The target is a bacterial HTH merR-type domain-containing protein.

Target sequence: MEKRNEDYSALLDVELLKKLVVGIGEVSRITGIPIRKIRYWEEKGIIQSQKDKEGTTRRYDYMNIKKILLIQEMLEEGFTLEASVKKVEKRLLTLNDMFKNLSNHLEDKSSNSEEK

Starting minibinder sequence: SVLDLAEEVLGVIDRAIAVGDAKGIGLRPALEKQKEIVREVAEEAARSPNPEEYRKEFEEIKEDHEMILSIARAL

Here is the predicted structure of the unmutated complex.
Amino acid sequence: MEKRNEDYSALLDVELLKKLVVGIGEVSRITGIPIRKIRYWEEKGIIQSQKDKEGTTRRYDYMNIKKILLIQEMLEEGFTLEASVKKVEKRLLTLNDMFKNLSNHLEDKSSNSEEK
Amino acid sequence: SVLDLAEEVLGVIDRAIAVGDAKGIGLRPALEKQKEIVREVAEEAARSPNPEEYRKEFEEIKEDHEMILSIARAL
Repeated sequence: MEKRNEDYSALLDVELLKKLVVGIGEVSRITGIPIRKIRYWEEKGIIQSQKDKEGTTRRYDYMNIKKILLIQEMLEEGFTLEASVKKVEKRLLTLNDMFKNLSNHLEDKSSNSEEK
Repeated sequence: SVLDLAEEVLGVIDRAIAVGDAKGIGLRPALEKQKEIVREVAEEAARSPNPEEYRKEFEEIKEDHEMILSIARAL
């Protein structure tokens, strides 16, 4: 349950973000958004599942779940869907870049044993 | 006020920039863009008849960058 999930497990977040993948039913349960709306947003290109070209289950990573939550909250505050999507995409794009750089630093640090 | 919260968010982002610079983590370009976004939202809120509608957005931006800062400090 994520209702009071603050402050405590941030140290693992880079690894956790990459491993957190769930199916559409769990996305609906987490976000409170009906499955049909989640599929509609994916069809419009607002979110992307991890594509299983082999016909297996569609899976949604943490960043897509976070995107859905943020968009829904802006809709509740009165923004249009298009405005909400644009705002959230800008914010999450730079966040994703930051997580990439944090992850790369971990890799570089472990192989970079040169002088200080 | 909501604008005071926006200043708090900018402060957290500035700390994340400083930590990233000190540790050689390449966070600055992304964080500078986030500061621009926060300033734009703050200007939008200042012109709004209902600035409090923007509080939740600032709180979420703040939480995201507190997480970034926490991770960067641990590295």

All structures and effects described here are computed predictions, not measurements, and real binding may differ.

The first step makes the binder mutations I61R and A72W, both in helix 3. Ile61 rests against the target's Arg91, while Ala72 only grazes the target's Leu102. The pair is predicted to impair binding and is dropped. The variant cannot be placed reliably on the target, so its contacts are unknown, but an arginine beside Arg91 would plausibly bring two positive charges together.

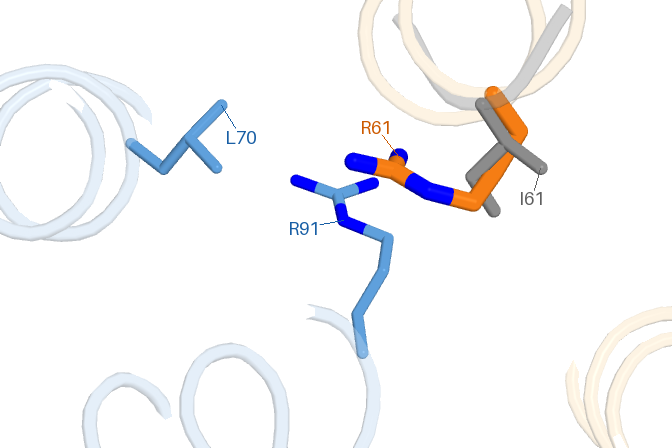
I61R is shown near target Leu70 and Arg91, with the old side chain gray, the new one orange and target residues blue. These views use one predicted model apiece and draw its polar contacts as dashes; the description keeps to bonds found in a majority of the models.

The next step applies I71A and A72R to the starting design, where Ile71 lies against target Val14 and Leu102, and Ala72 skims the latter. The calculation disfavors this variant, and it is not kept. No dependable binding mode emerges. Shortening Ile71 probably removes hydrophobic contact, although the charge added next door could also contribute.

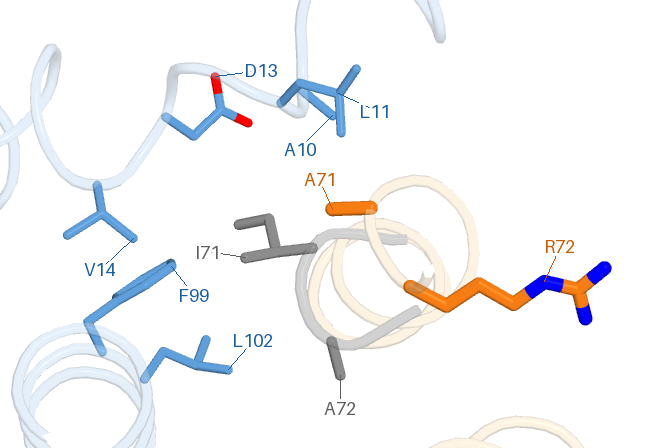
I71A and A72R are shown with target Val14, Phe99 and Leu102.

L27F, V41Y and L75H are then tried together. Binder Leu27 touches target Met98 and Leu102, and Val41 has no consistent partner. The terminal Leu75 nestles against target Leu102, His105 and Leu106, with a backbone hydrogen bond to Lys109. The combination is predicted to be harmful, so the starting design stands. The arrangement of the complex becomes uncertain. Histidine may be too polar for the leucine-rich patch, and the other two new rings may be hard to accommodate.

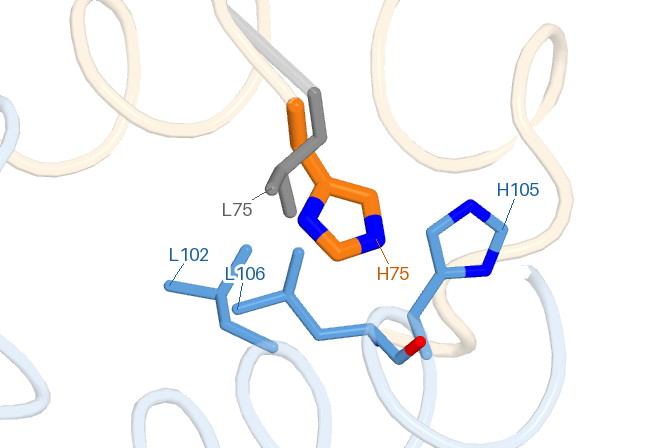
L75H appears beside target Leu102, His105 and Leu106.

Step four pairs L27G with I71A. Both original side chains touch the target's Leu102, with Leu27 also reaching Met98 and Ile71 reaching Val14. These mutations are disfavored by the calculation and discarded. The binder has no well-defined position, plausibly because it loses nonpolar surface from two helices at once. Glycine may also loosen the beginning of helix 2.

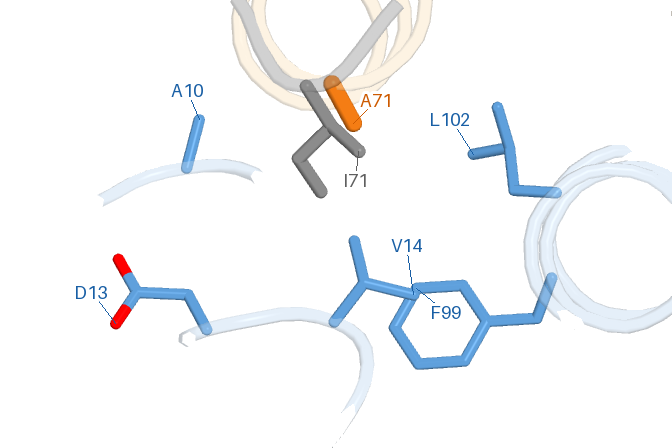
I71A is drawn among target residues including Val14, Phe99 and Leu102.

In step five, L27F, I37N and I61V alter three aliphatic binder residues. Leu27 meets target Met98 and Leu102, Ile37 lies along target Lys90, and Ile61 lies along target Arg91. The set is predicted to impair binding and is left behind. Its contacts cannot be assigned with confidence. Lysine and arginine have long hydrocarbon stems, which a polar asparagine and a shorter valine may cover less well than isoleucine does.

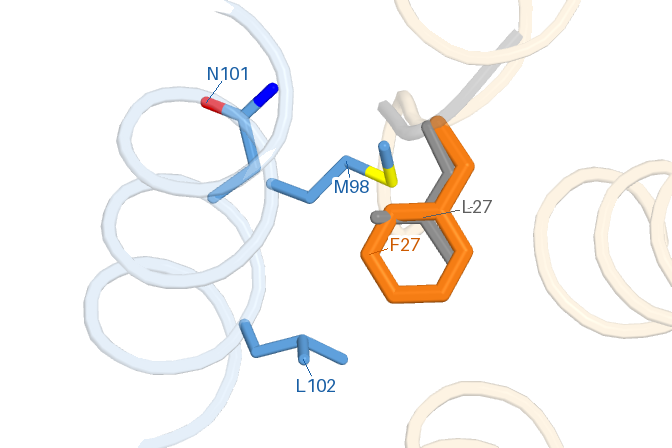
L27F is shown with target Met98, Asn101 and Leu102.

Step six introduces G24H in a binder loop and E53A in helix 3. Gly24 makes only glancing contact with target His105, as Glu53 does with target Glu77. The pair is predicted to improve binding greatly, and the variant becomes the best design so far. His24 still just brushes His105, Ala53 lightly touches target Glu77 and Phe79, and binder Gln34 gains contact with target Met98. Removing a negative charge near Glu77 may relieve repulsion, but this step does not separate the two mutations.

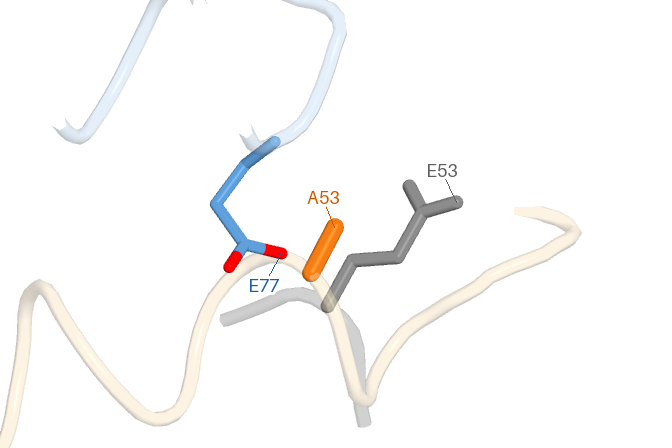
E53A is drawn next to target Glu77.

From this design, step seven makes H24S and I61E. His24 sits at the fringe near target His105, and Ile61 leans on target Arg91. The calculation strongly disfavors the pair, and neither mutation is retained. There is no trustworthy model of the complex. Glutamate might be expected to pair with arginine, yet variants with either charge at position 61 fare worse, which suggests a need for nonpolar contact there. Both variants, however, carry a second mutation.

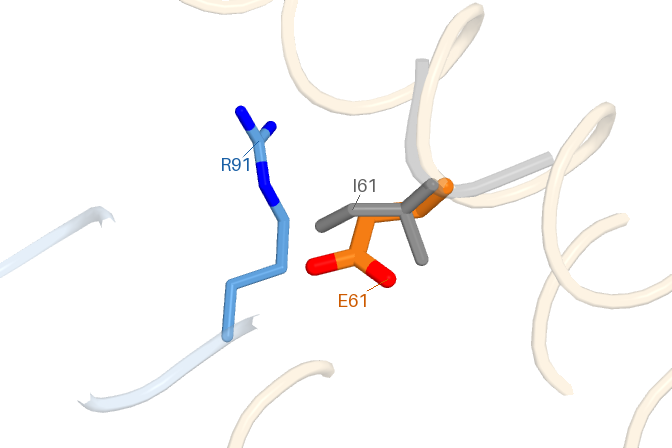
I61E is shown with target Arg91.

Step eight combines A30S, Q34L and S70L. Binder Ala30 sits against target Thr94 and Met98. Gln34 hydrogen-bonds to Thr94 and the backbone of target Arg91 and also touches Met98, while Ser70 grazes target Asp7 and Ala10. These changes are predicted to be harmful and are not adopted. The binder docks differently: Ser30 hydrogen-bonds to target Asp13 and contacts Leu16, while the new leucines at 34 and 70 merely brush target Leu11 and Ile30, respectively. Losing the Gln34 hydrogen bonds may remove an anchor that orients helix 2.

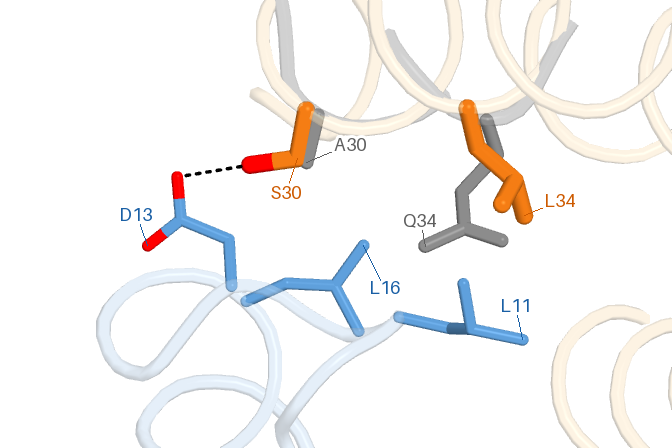
A30S and Q34L appear with target Leu11, Asp13 and Leu16.

L27I, I71F and A74R follow. On the target, Leu27 contacts Met98 and Leu102, Ile71 contacts Val14 and Leu102, and Ala74 contacts Asp7 and Leu11. The trio is predicted to impair binding severely and is rejected. Phe71 keeps both partners, but Ile27 reaches only Met98 and Arg74 finds no lasting contact. Binder Ile68 also loses touch with target Phe99 and Leu102. The altered shapes probably spoil the close fit along this hydrophobic surface.

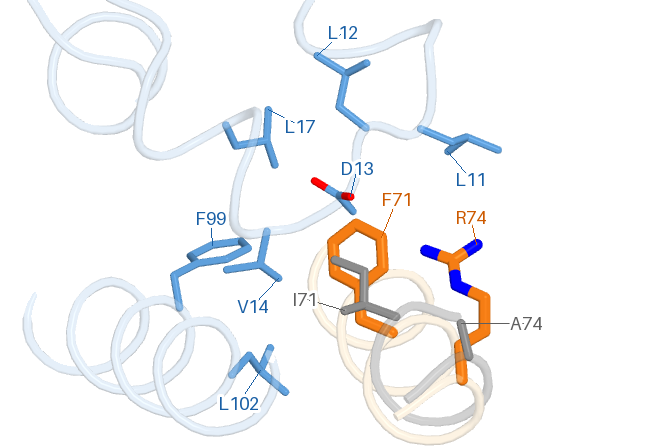
I71F and A74R are shown with target residues including Leu11, Val14, Phe99 and Leu102.

Step ten makes D64I and I71V in helix 3. Asp64 forms a salt bridge with target Lys66 and touches Leu95, and Ile71 spans target Val14 and Leu102. The result is strongly disfavored by the calculation, leaving the best design so far unchanged. No clear docking arrangement is found. Isoleucine cannot sustain the salt bridge, and valine may be too short to fill the space at position 71.

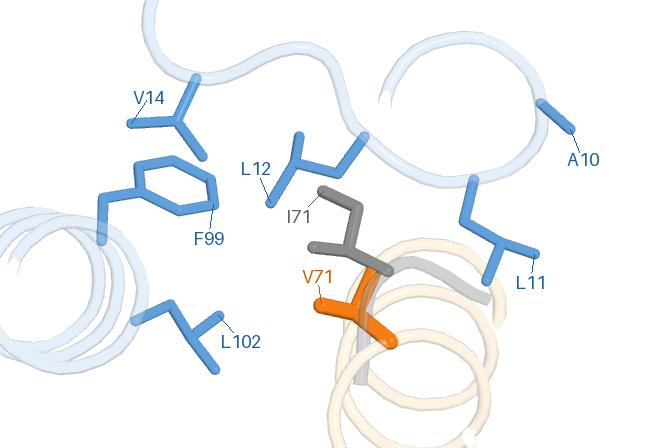
I71V is drawn near target Leu11, Val14, Phe99 and Leu102.

Step eleven introduces two serines, V41S and D64S. Binder Val41 scarcely reaches target Lys87, whereas Asp64 pairs with target Lys66 and rests on Leu95. The calculation favors this variant, which becomes the best design so far. Ser41 hydrogen-bonds to Lys87, and Ser64 keeps the Leu95 contact without the salt bridge. Elsewhere, binder Lys56 gains a salt bridge to target Glu77, binder Ala53 settles against target Phe79, and binder Glu60 no longer lies close to the like-charged target Glu73. Such gains may outweigh the lost charge pair.

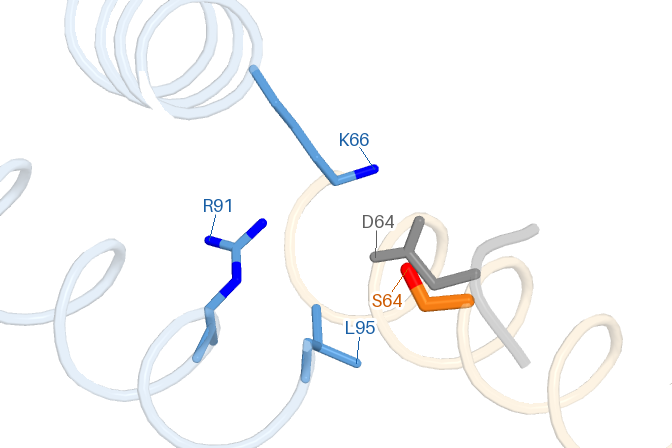
D64S is shown with target Lys66, Arg91 and Leu95.

The next step changes helix 2 with L31Y, Q34D and E44W. Leu31 touches target Met98, Gln34 makes its hydrogen bonds to target Arg91 and Thr94, and Glu44 forms a salt bridge with target Lys87. Together the mutations are predicted to be very harmful, and all are dropped. The binder's placement is unresolved. Aspartate may be too short to reproduce the glutamine's bonds, tryptophan removes a complementary charge, and tyrosine could crowd Met98.

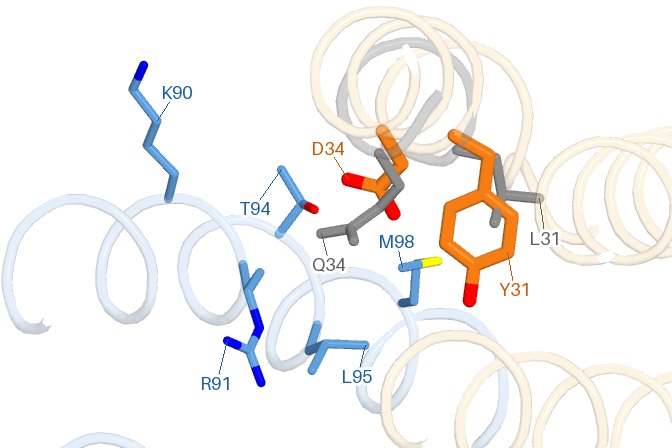
Q34D and L31Y appear with target residues including Arg91, Thr94 and Met98.

Step thirteen tests K56R and A72F. Binder Lys56 is salt-bridged to target Glu77, and Ala72 is in faint contact with target Leu102. The pair is predicted to impair binding greatly and is not carried forward. Locally, contacts increase: Arg56 pairs with target Glu73 as well as Glu77, and Phe72 presses on Leu102. In the binder's loop, however, Ile25 loses target Leu102 and His105, and Gly26 loses its backbone hydrogen bond to target Asn101. The bulky phenylalanine may gain its contact by displacing this loop.

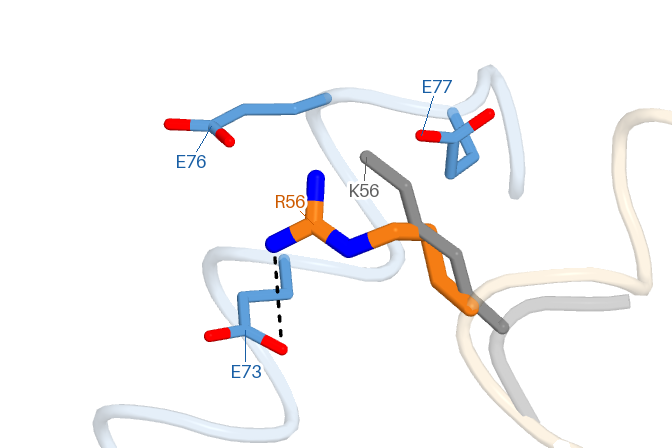
K56R is drawn with target Glu73, Glu76 and Glu77.

L27R, A30S and H65Y next replace three binder residues that touch target Met98, with Leu27 also touching Leu102. The calculation strongly disfavors them, and they are set aside. The binder adopts another orientation, in which Arg27 and Ser30 engage target Asp13 and Tyr65 hydrogen-bonds to the backbone of target Leu11. Charged and polar groups probably make poor replacements for the nonpolar cover around Met98.

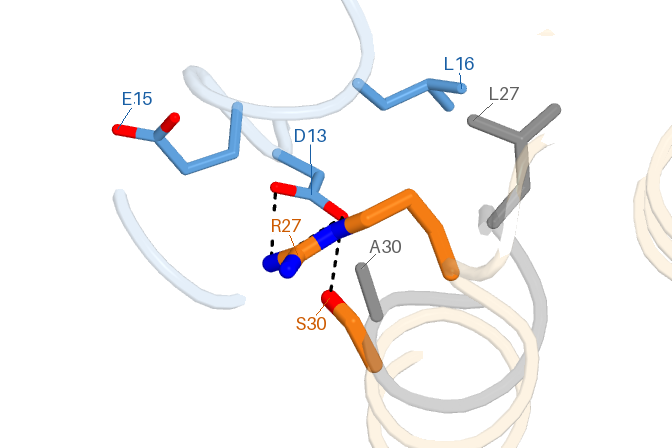
L27R and A30S are shown with target Asp13, Glu15 and Leu16.

Step fifteen comprises H24Q, E60V and L75N. Binder His24 skims target His105, and Glu60 forms salt bridges with target Lys66 and Arg91 while touching Leu70. Leu75 covers target Leu102, His105 and Leu106. This combination is predicted to be highly harmful and is discarded. Without a reliable structure the cause is uncertain, but asparagine is a poor match for a hydrophobic patch, and valine offers the two basic residues no polar partner.

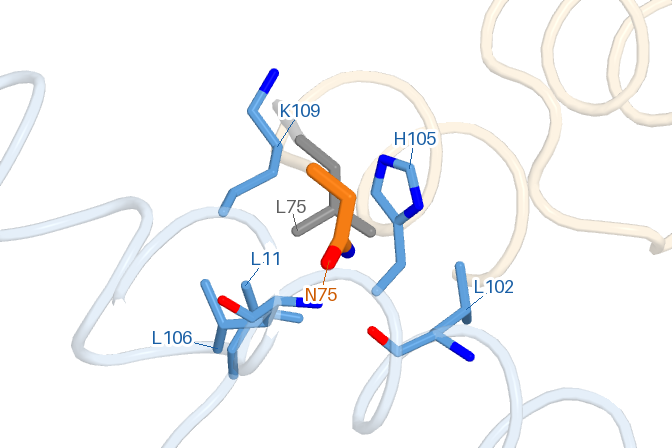
L75N appears among target Leu102, His105, Leu106 and Lys109.

Step sixteen revisits two of those positions with E60D and L75W. Again Glu60 starts out paired with target Lys66 and Arg91, and Leu75 occupies its patch with a backbone bond to target Lys109. The variant is disfavored by the calculation and is not kept. Asp60 still touches target Leu70 but loses both salt bridges and lies near the negative target Glu73. Trp75 retains target His105 and Leu106 but gives up Leu102 and Lys109. Either charge repulsion or an ill-fitting ring could account for the decline.

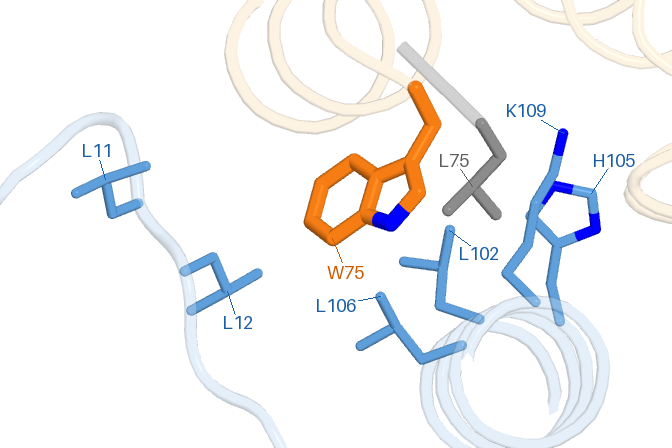
L75W is shown with target residues including Leu102, His105, Leu106 and Lys109.

Step seventeen combines E60S with H24G and S64D, which restore two starting residues. Beforehand, Glu60 bridges target Lys66 and Arg91, His24 grazes target His105, and Ser64 touches target Leu95. The set is predicted to improve binding and gives the best design so far. Asp64 now forms salt bridges with both Lys66 and Arg91 while keeping Leu95, and Ser60 hydrogen-bonds to Arg91. Gly24 stays peripheral, and binder Ile68 regains the contact with target Leu102 that it lost in step eleven. The two steps together suggest that one well-placed acid across positions 60 and 64 is enough, and that it may serve better at 64.

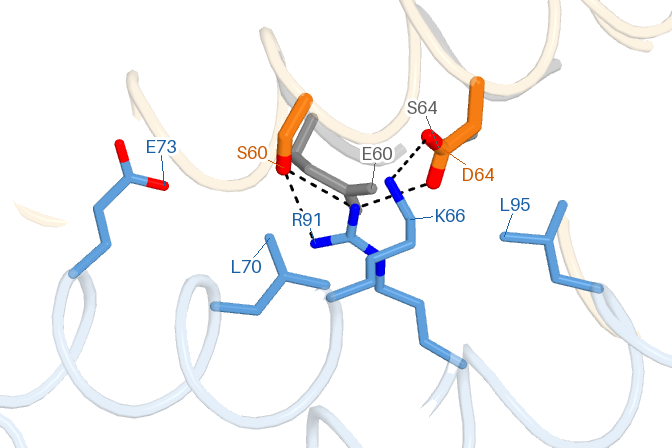
E60S and S64D are drawn with target Lys66, Leu70, Glu73, Arg91 and Leu95.

Step eighteen makes I37L and S70K. Binder Ile37 lies across target Lys90 and Arg91, and Ser70 just reaches target Asp7. The mutations are predicted to be harmless but bring no clear gain, so they are not adopted. Leu37 keeps the same two partners, and Lys70 touches target Ala10. Leucine probably covers the same hydrocarbon stems as isoleucine, while position 70 seems to contribute little.

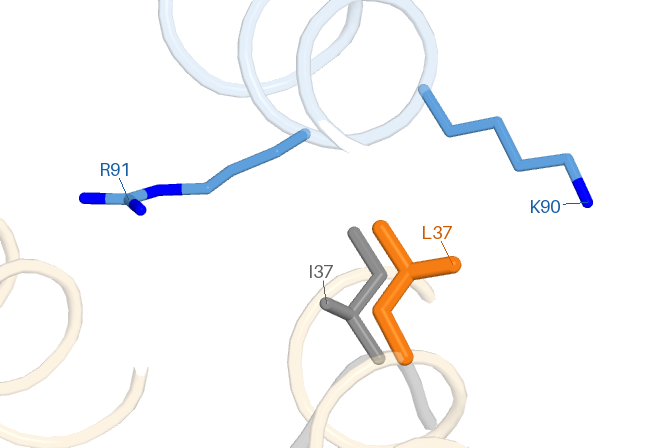
I37L is shown beside target Lys90 and Arg91.

The best design overall comes from step seventeen. It differs from the start by V41S, E53A and E60S, is predicted to bind far better, and has a confidently modelled interface.

Final sequence: SVLDLAEEVLGVIDRAIAVGDAKGIGLRPALEKQKEIVRESAEEAARSPNPEAYRKEFESIKEDHEMILSIARAL

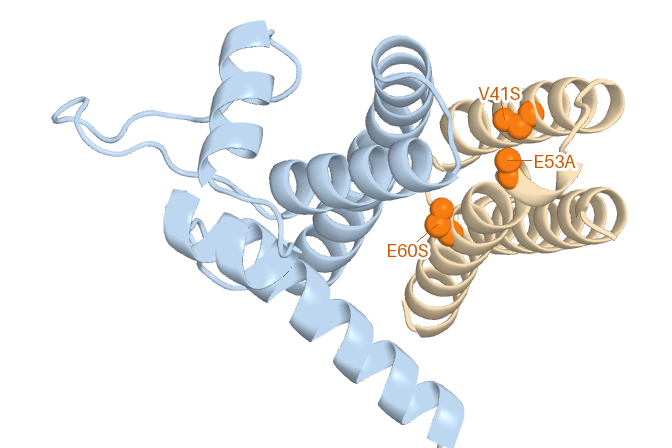
The final complex is shown with the target pale blue, the binder pale orange and the side chains that differ from the start as orange spheres.

For this target, the predictions favor a closely fitted hydrophobic face, although every step changes several residues and individual preferences remain inferences. Binder Leu27, Ala30, Leu31, Ile68, Ile71 and Leu75 supply aliphatic cover for the target surface around Val14, Met98, Phe99, Leu102 and Leu106, with the Ile25 and Gly26 loop seated alongside. Binder position 34 suits a glutamine that can reach target Thr94 and the Arg91 backbone. Isoleucine or leucine at 37 and isoleucine at 61 suit the stems of target Lys90 and Arg91.

Around that face, the favored binder offers Ser41, Glu44 and Glu57 to target Lys87, Ser60 to target Arg91, and Asp64 to both Arg91 and Lys66. Near target Glu77, it carries a small neutral residue at 53 and lysine at 56. The predictions argue against variants that shrink or add polarity to the central aliphatic residues, put a charge at 61, replace Gln34, or add bulk at 72, 74 or 75.